A minibinder against an Enterobacterales lysis protein

The binder covers the exposed edge of a beta sheet in a lysis protein from Enterobacterales, together with the largely hydrophobic side chains beside that edge and the loops around it. The binder itself is a minibinder of 86 residues. Every structure and every effect on binding described here is a computational prediction, and none has been measured.

Target sequence: MIGLLLLSTAGASMVFDRFVMKRSKITGLRVGEHKVEKGYLRIPFFFDTKFNRLKGATIEYTLRDAQFPTTVITGGRRTLEHSRAGSNCEYLDVATSKISTNGAWIVHVKIVHGDSFYNPLYRIFPWT

Starting binder sequence: GEFWAFLEADGETERVRVWIRRADDGTLSLAILIVEEPEPGHDDEVVMDVVLVRISPGEASEEEMMRELMDRGRRVFARVVRERRQ

The predicted pose of the binder on its target:
Amino acid sequence: MIGLLLLSTAGASMVFDRFVMKRSKITGLRVGEHKVEKGYLRIPFFFDTKFNRLKGATIEYTLRDAQFPTTVITGGRRTLEHSRAGSNCEYLDVATSKISTNGAWIVHVKIVHGDSFYNPLYRIFPWT
Amino acid sequence: GEFWAFLEADGETERVRVWIRRADDGTLSLAILIVEEPEPGHDDEVVMDVVLVRISPGEASEEEMMRELMDRGRRVFARVVRERRQ
Repeated sequence: MIGLLLLSTAGASMVFDRFVMKRSKITGLRVGEHKVEKGYLRIPFFFDTKFNRLKGATIEYTLRDAQFPTTVITGGRRTLEHSRAGSNCEYLDVATSKISTNGAWIVHVKIVHGDSFYNPLYRIFPWT
Repeated sequence: GEFWAFLEADGETERVRVWIRRADDGTLSLAILIVEEPEPGHDDEVVMDVVLVRISPGEASEEEMMRELMDRGRRVFARVVRERRQ
């Protein structure tokens, strides 16, 4: 009896975790109005998430000048564990000394979701 | 003030959004957002490319500036799409 219950619980947890792992945790990616502040170009990126505190989630970005593609500016990698369910905003800051007045730029943004606290086994056997 | 235009185009694997803005000083800017749909079984990351084009006012008319903005945006967008497919 107890062994069958534990197996069923583990099976259900694996199915749930599979569904969570297959679904995008971050949606609605969009870019806001960029601004120039104190020698930096600041580009706001908005996104939506279904989860509070995306532990292990990170954002990283690179910028290239379209006219001079060998000039690559890499932004820092930042954690998103302070994110909240719903709408969120993150900023890309790029030094203006490296960009053109009349330019075209390509920004590549990569967001890694990270582990979720909605895994049933985590809730049953929480970290201490 | 400022004018924003939203264009949406969805392909099988990509979602594309286009934004156009005119600043108070007459600067035109274009943003093309390309969001890649996650692959089945690899949905732990989201990749986005943004093409930004900026044209400051000069002697050209606003119509000429808009044409150049769209032309430059189209060329850079095509380059990004080619690079993603290799």

In the starting model, the binder's fourth strand and the loop before it pair with the target's edge strand. Binder D44, V46, M48, V50, L52 and R54 make backbone hydrogen bonds to target H113, I111, V109, V107, W105 and G103, respectively. The binder's helix rests on target A66, A104 and I106, while binder W4, R21 and L33 meet the target loop carrying R30 and E33. This design is the current lead at the outset, and each variant is built on, and compared with, whichever design leads at the time.

L33F+P38E+L52K is predicted to render the binder far less potent at binding the target. In the current lead, binder L33 lies against target R30, binder P38 grazes target S24, and binder L52 sits on target I43 and W105. The variant cannot be placed reliably on the target, so there are no new contacts to read. A charge at the hydrophobic site of position 52 is a reasonable suspect, but this variant alone cannot separate the three changes.

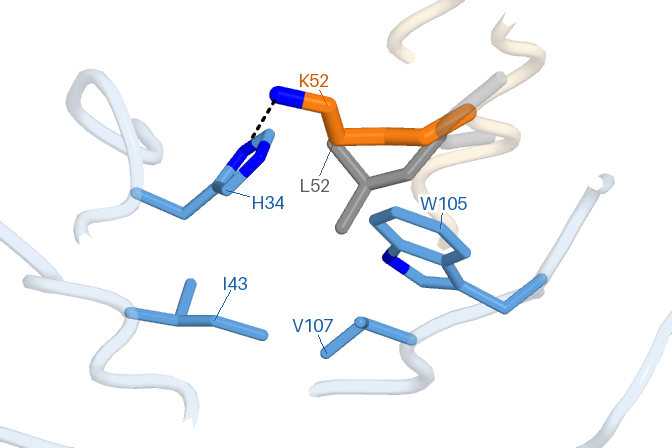
Binder L52K beside target H34, I43, W105 and V107, with the old side chain in gray, the new one in orange and target residues in blue. In every panel, a dashed line is a polar contact in that particular model; a bond that most other predictions lack is treated as absent in the text.

For S56E, the model expects binding to hold. The serine, in a binder loop just past the pairing strand, hydrogen bonds to target N102, whereas the glutamate only brushes that residue. Binder V50 meanwhile picks up target V31. The lost bonds appear dispensable, perhaps because water can replace them, and the change is not kept.

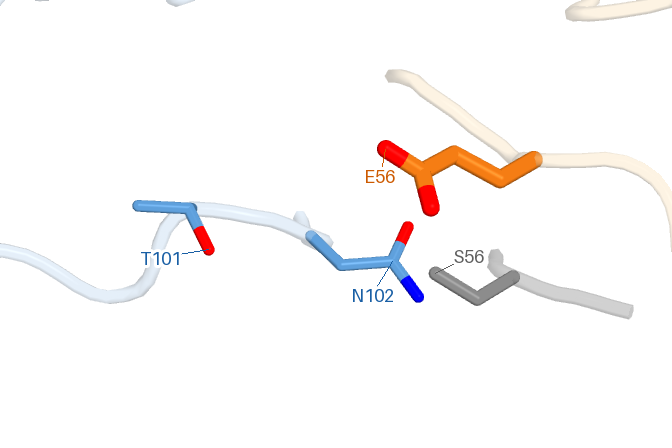
Binder S56E with target T101 and N102.

V35L roughly matches the current lead in predicted binding. The valine, on the binder's third strand, has no consistent contact with the target. Leucine is long enough to reach target L29, but binder E45 comes away from target V112. The new contact brings no clear net benefit, so valine stays.

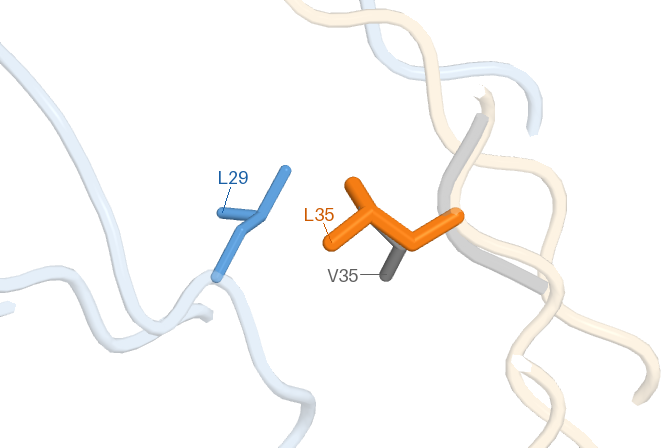
Binder V35L with target L29.

The computed binding outlook for L52P is strongly negative. The leucine contributes both a side chain against target I43 and W105 and backbone pairing with W105. Proline has no amide hydrogen to donate and fits poorly within a strand, so it probably disrupts the pairing as well as the packing. No dependable bound arrangement emerges.

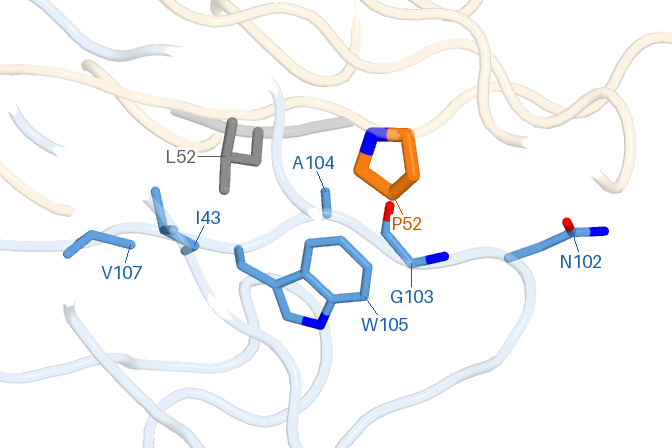
Binder L52P, overlaid on the earlier design's pose, near target I43, W105 and V107.

L52N renders the binder less potent in the prediction. Asparagine keeps the backbone bond and side-chain contact with target W105, but touches target H34 in place of I43. The binder shifts, bringing its F3 onto target E33 and its V51 onto target I106, while its R54 leaves target W105 and its S56 loses the backbone bond to target N102. Since the pairing at position 52 survives, the likely cost lies in trading a hydrophobic side chain for a polar one.

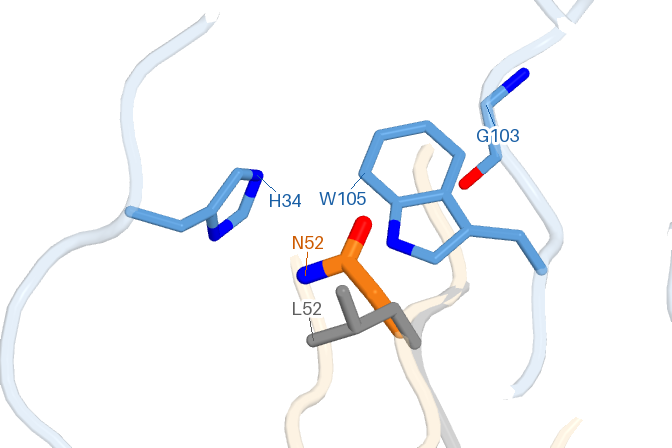
Binder L52N with target H34, G103 and W105, the old binder overlaid on the new pose.

For L52D, the model expects binding to fall steeply, and it finds no convincing way to seat the binder. Aspartate is close to asparagine in size and shape, so the heavier loss points to its charge. A carboxylate in leucine's place beside target I43 and W105 would have to shed water with little to compensate.

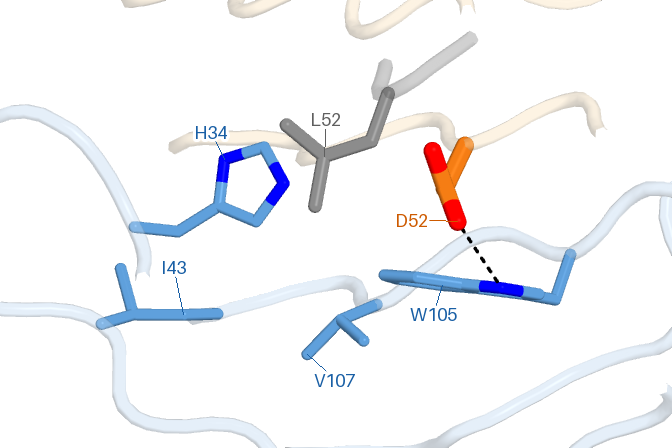
Binder L52D among target H34, I43, W105 and V107.

L52K on its own falls far short of the current lead in predicted binding, again without a trustworthy complex. This change is therefore enough to produce a loss like that of the earlier triple variant, although the effects of L33F and P38E remain unknown. With both signs of charge faring so badly, the site around target I43 seems to call for a nonpolar partner. Leucine stays.

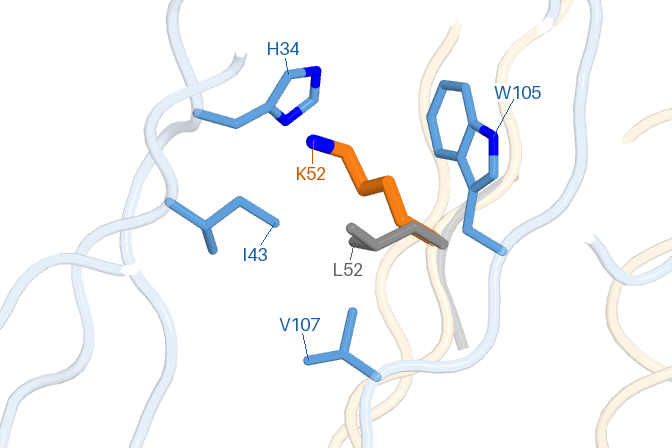
Binder L52K, overlaid on the earlier design's pose, with target H34, I43, W105 and V107.

The predicted outlook for V50W is negative. In the current lead, the valine's only steady contact is its backbone bond to target V107. Tryptophan keeps that and reaches target V31 and F45, but binder L33 loses target R30 and the side chain of binder L52 loses target W105. Binder R54 does gain target H34. The large ring may be making its own contacts at the expense of the surrounding fit.

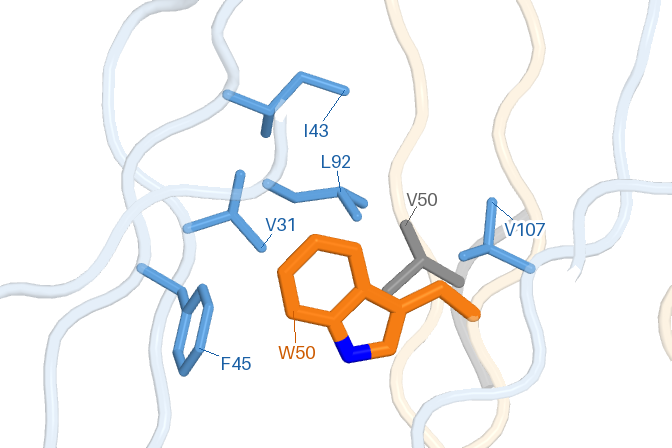
Binder V50W with target V31, I43, F45, L92 and V107.

R72L leaves the binder neither more nor less potent in the model. Both side chains reach from the binder's helix to target A104, suggesting that this contact needs only a stretch of hydrocarbon. Binder E2 moves away from the like charge of target E33, while packing lapses between binder E45 and target V112 and between binder L52 and target W105. The change is not carried forward.

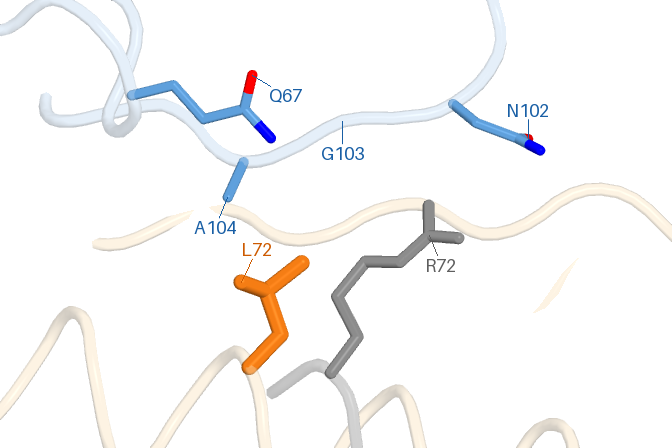
Binder R72L with target Q67, N102, G103 and A104.

For V53M, the model expects binding to fall. The valine lies in the pairing strand and only skims target G103 and A104. Methionine makes fuller contact with A104, but binder L33 and E45 lose their packing against target R30 and V112. Valine's branched side chain favors a strand conformation, which may matter more here than extra reach.

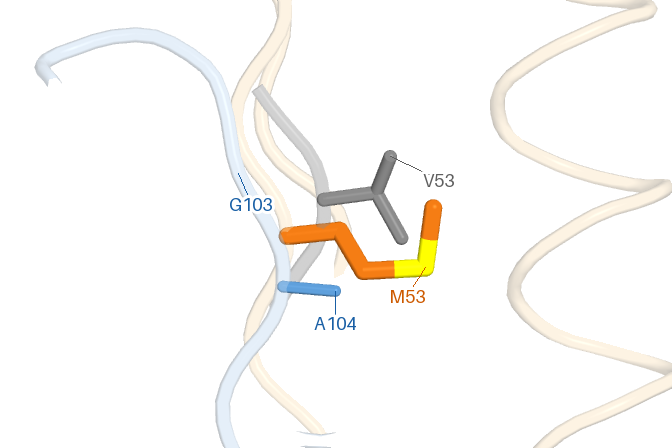
Binder V53M with target G103 and A104.

I55G is predicted to underperform the current lead. The isoleucine hardly meets target N102, and glycine has no consistent contact at all. The effects turn up elsewhere: binder L33 and R72 leave target R30 and A104, and binder S56 loses its backbone bond to target N102, although binder V47 gains target H108. Glycine plausibly loosens the end of the pairing strand.

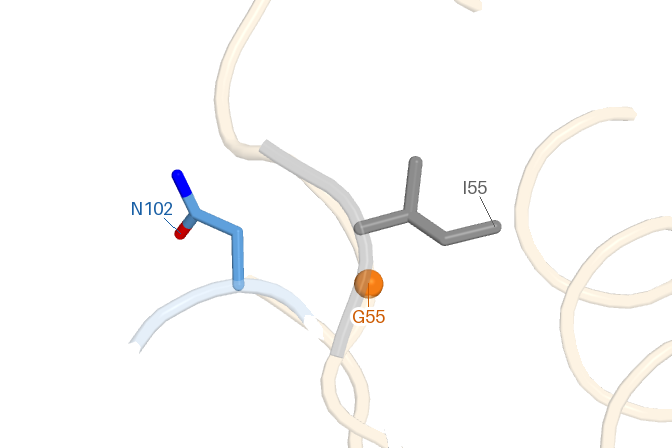
Binder I55G with target N102.

For V53L, the modelled binding outlook is negative. Like methionine, leucine settles against target A104 more fully than valine does. Binder R72 then loses that same alanine, and binder S56 its backbone bond to target N102. Both longer replacements give up branching next to the backbone, which supports the idea that compact valine suits this spot. The starting design is still the current lead.

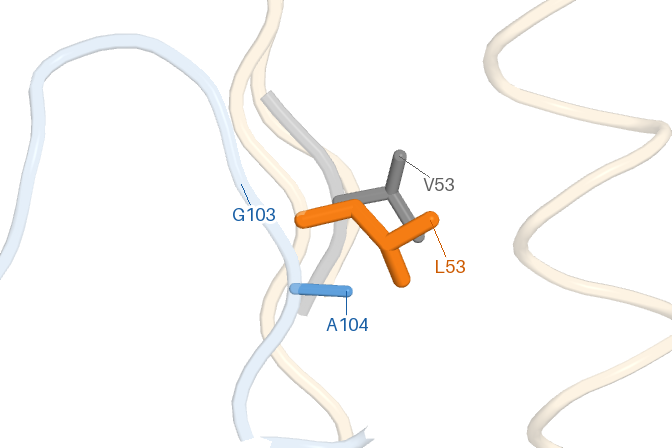
Binder V53L with target G103 and A104.

T13S makes the binder neither more nor less potent, as computed. Neither threonine nor serine in this binder loop makes a steady contact with the target, and the interface is unchanged. Threonine is retained.

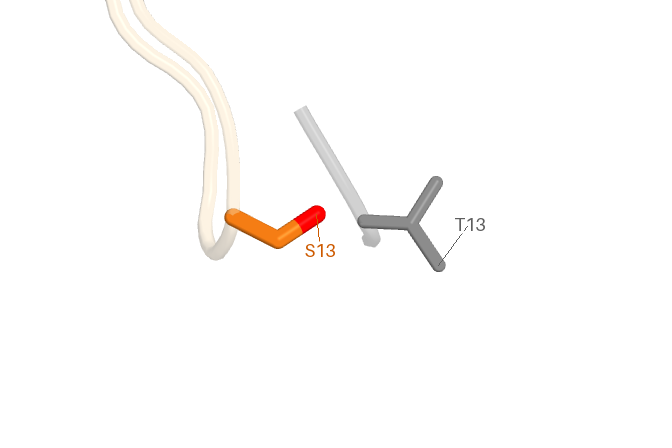
Binder T13S, with no target residue near enough to be drawn.

For V46L, the model expects binding to rise. Leucine preserves valine's backbone bond to target I111 and its contacts with target L29 and H113, and extends to target I26. The extra carbon probably fills hydrophobic space that valine leaves open. At the far end of the strand, binder R54 gains target S100 and T101, and nearby binder R72 trades target A104 for a hydrogen bond to N102. Binder S56 loses its backbone bond to that asparagine, and the salt bridge from binder E83 to target R64 also goes. V46L is carried forward, and this variant becomes the current lead.

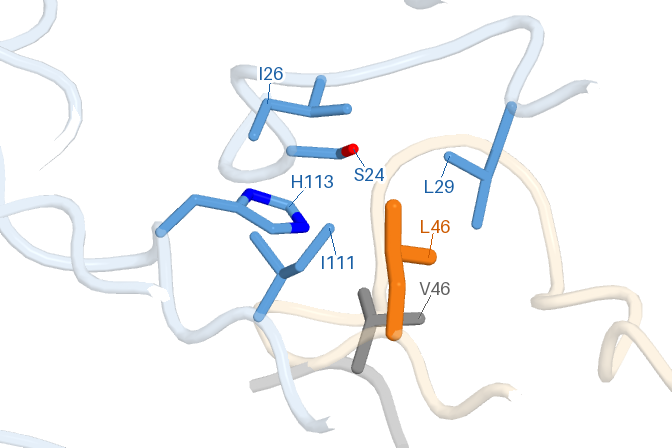
Binder V46L with target S24, I26, L29, I111 and H113.

R21W outperforms that lead in predicted binding. With L46 in place, the arginine on the binder's second strand lies against target H34. Tryptophan instead spreads over target V31, G32 and E33, and a flat ring is a plausible match for a loop whose glycine leaves the backbone exposed. Binder W19, A31 and G1 also engage this loop, at target R30, V31 and E33 respectively. Those gains apparently outweigh binder W4 leaving target E33 and binder R54 leaving target S100 and T101. The current lead now carries R21W+V46L.

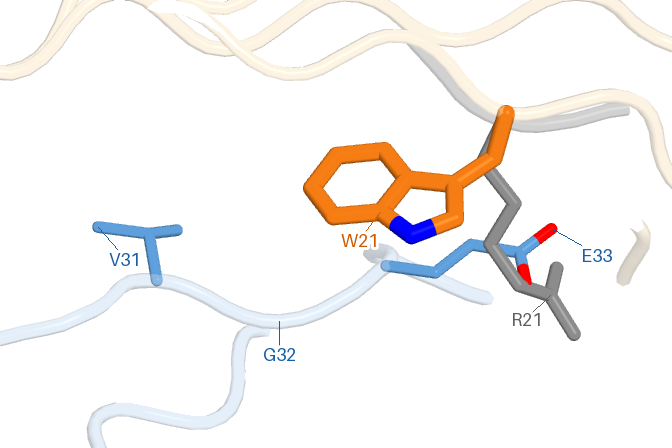
Binder R21W with target V31, G32 and E33, the old binder overlaid on the new pose.

The predicted outlook for R22K+S29D+V50A is strongly negative. Binder position 22 loses a glancing contact with target E33, and position 29 no longer touches target H34. Binder V50, which in the current lead rests on target V31 and F45, becomes an alanine that retains only the backbone bond to target V107. The binder shifts, and despite new contacts with target V107 and T101, its W21 leaves target V31 and G32 and its A31 leaves V31. A cavity at position 50 could undermine the packing around target V31, but the other two changes may contribute as well. None is kept.

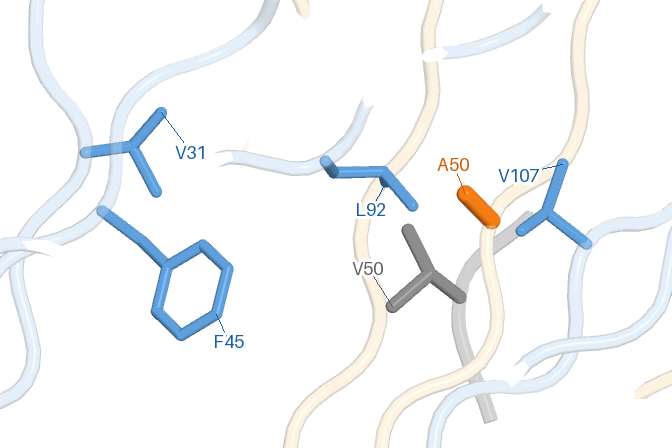
Binder V50A with target V31, F45, L92 and V107.

L33M+D43E+S56E renders the binder more potent in the prediction. Binder L33 touches only target L29 in the current lead, whereas the longer, more flexible methionine lies along L29, R30 and V31. Binder position 43 just grazes target H113 with either acid. Binder E56 packs against and hydrogen bonds to target T101 and N102, which the serine in this lead scarcely reaches, and binder M48 exchanges target I111 for F45. The methionine is an attractive explanation, since S56E alone is neutral on the starting design. However, the glutamate makes different contacts here, so the credit belongs to the set. All three changes are carried forward.

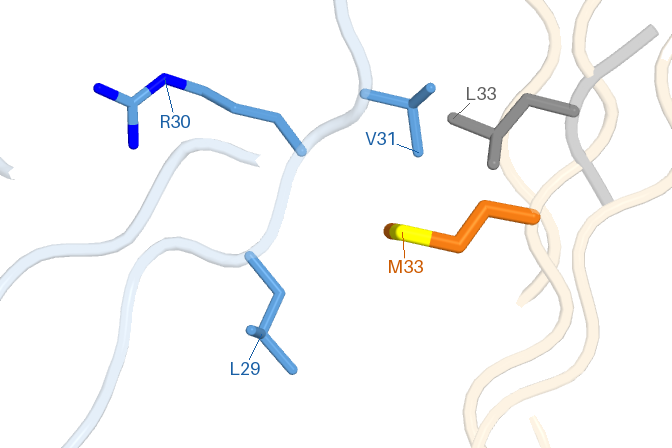
Binder L33M with target L29, R30 and V31.

This last variant is the best design overall. It differs from the start by R21W+L33M+D43E+V46L+S56E, is predicted to bind far better, and has a confidently modelled interface.

Final binder sequence: GEFWAFLEADGETERVRVWIWRADDGTLSLAIMIVEEPEPGHEDELVMDVVLVRIEPGEASEEEMMRELMDRGRRVFARVVRERRQ

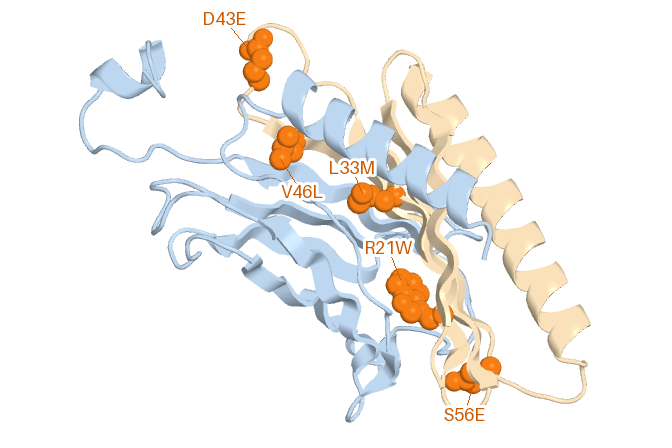
The whole final complex, with the target in pale blue, the binder in pale orange and the side chains that differ from the start as orange spheres.

The predictions favor a binder that extends the target's sheet, pairing along target G103 to H113 through binder positions 44 to 54, with hydrophobic side chains sized to each site. Leucine at binder 46 reaches target I26, methionine at 48 covers target F45 and V109, valine at 50 meets target V31 and F45, and leucine at 52 sits against target I43 and H34. They also favor broad coverage of the target loop from L29 to E33, with tryptophan at binder 21 supported by W19 and A31. Methionine at binder 33 and glutamate at 56 fit this arrangement, though they are favored only as part of a set. On the binder's helix, V76 and V80 cover target I106, and position 72 accepts arginine or leucine.

The predictions most strongly disfavor charge or proline at binder 52, where even neutral asparagine carries a cost. They also argue against tryptophan at 50, longer side chains in place of valine at 53, and glycine at 55, while alanine at 50 is suspect but not tested alone. A larger side chain does not improve predicted binding simply by touching more of this target, so each new contact has to be weighed against what happens to the strand and the packing around it.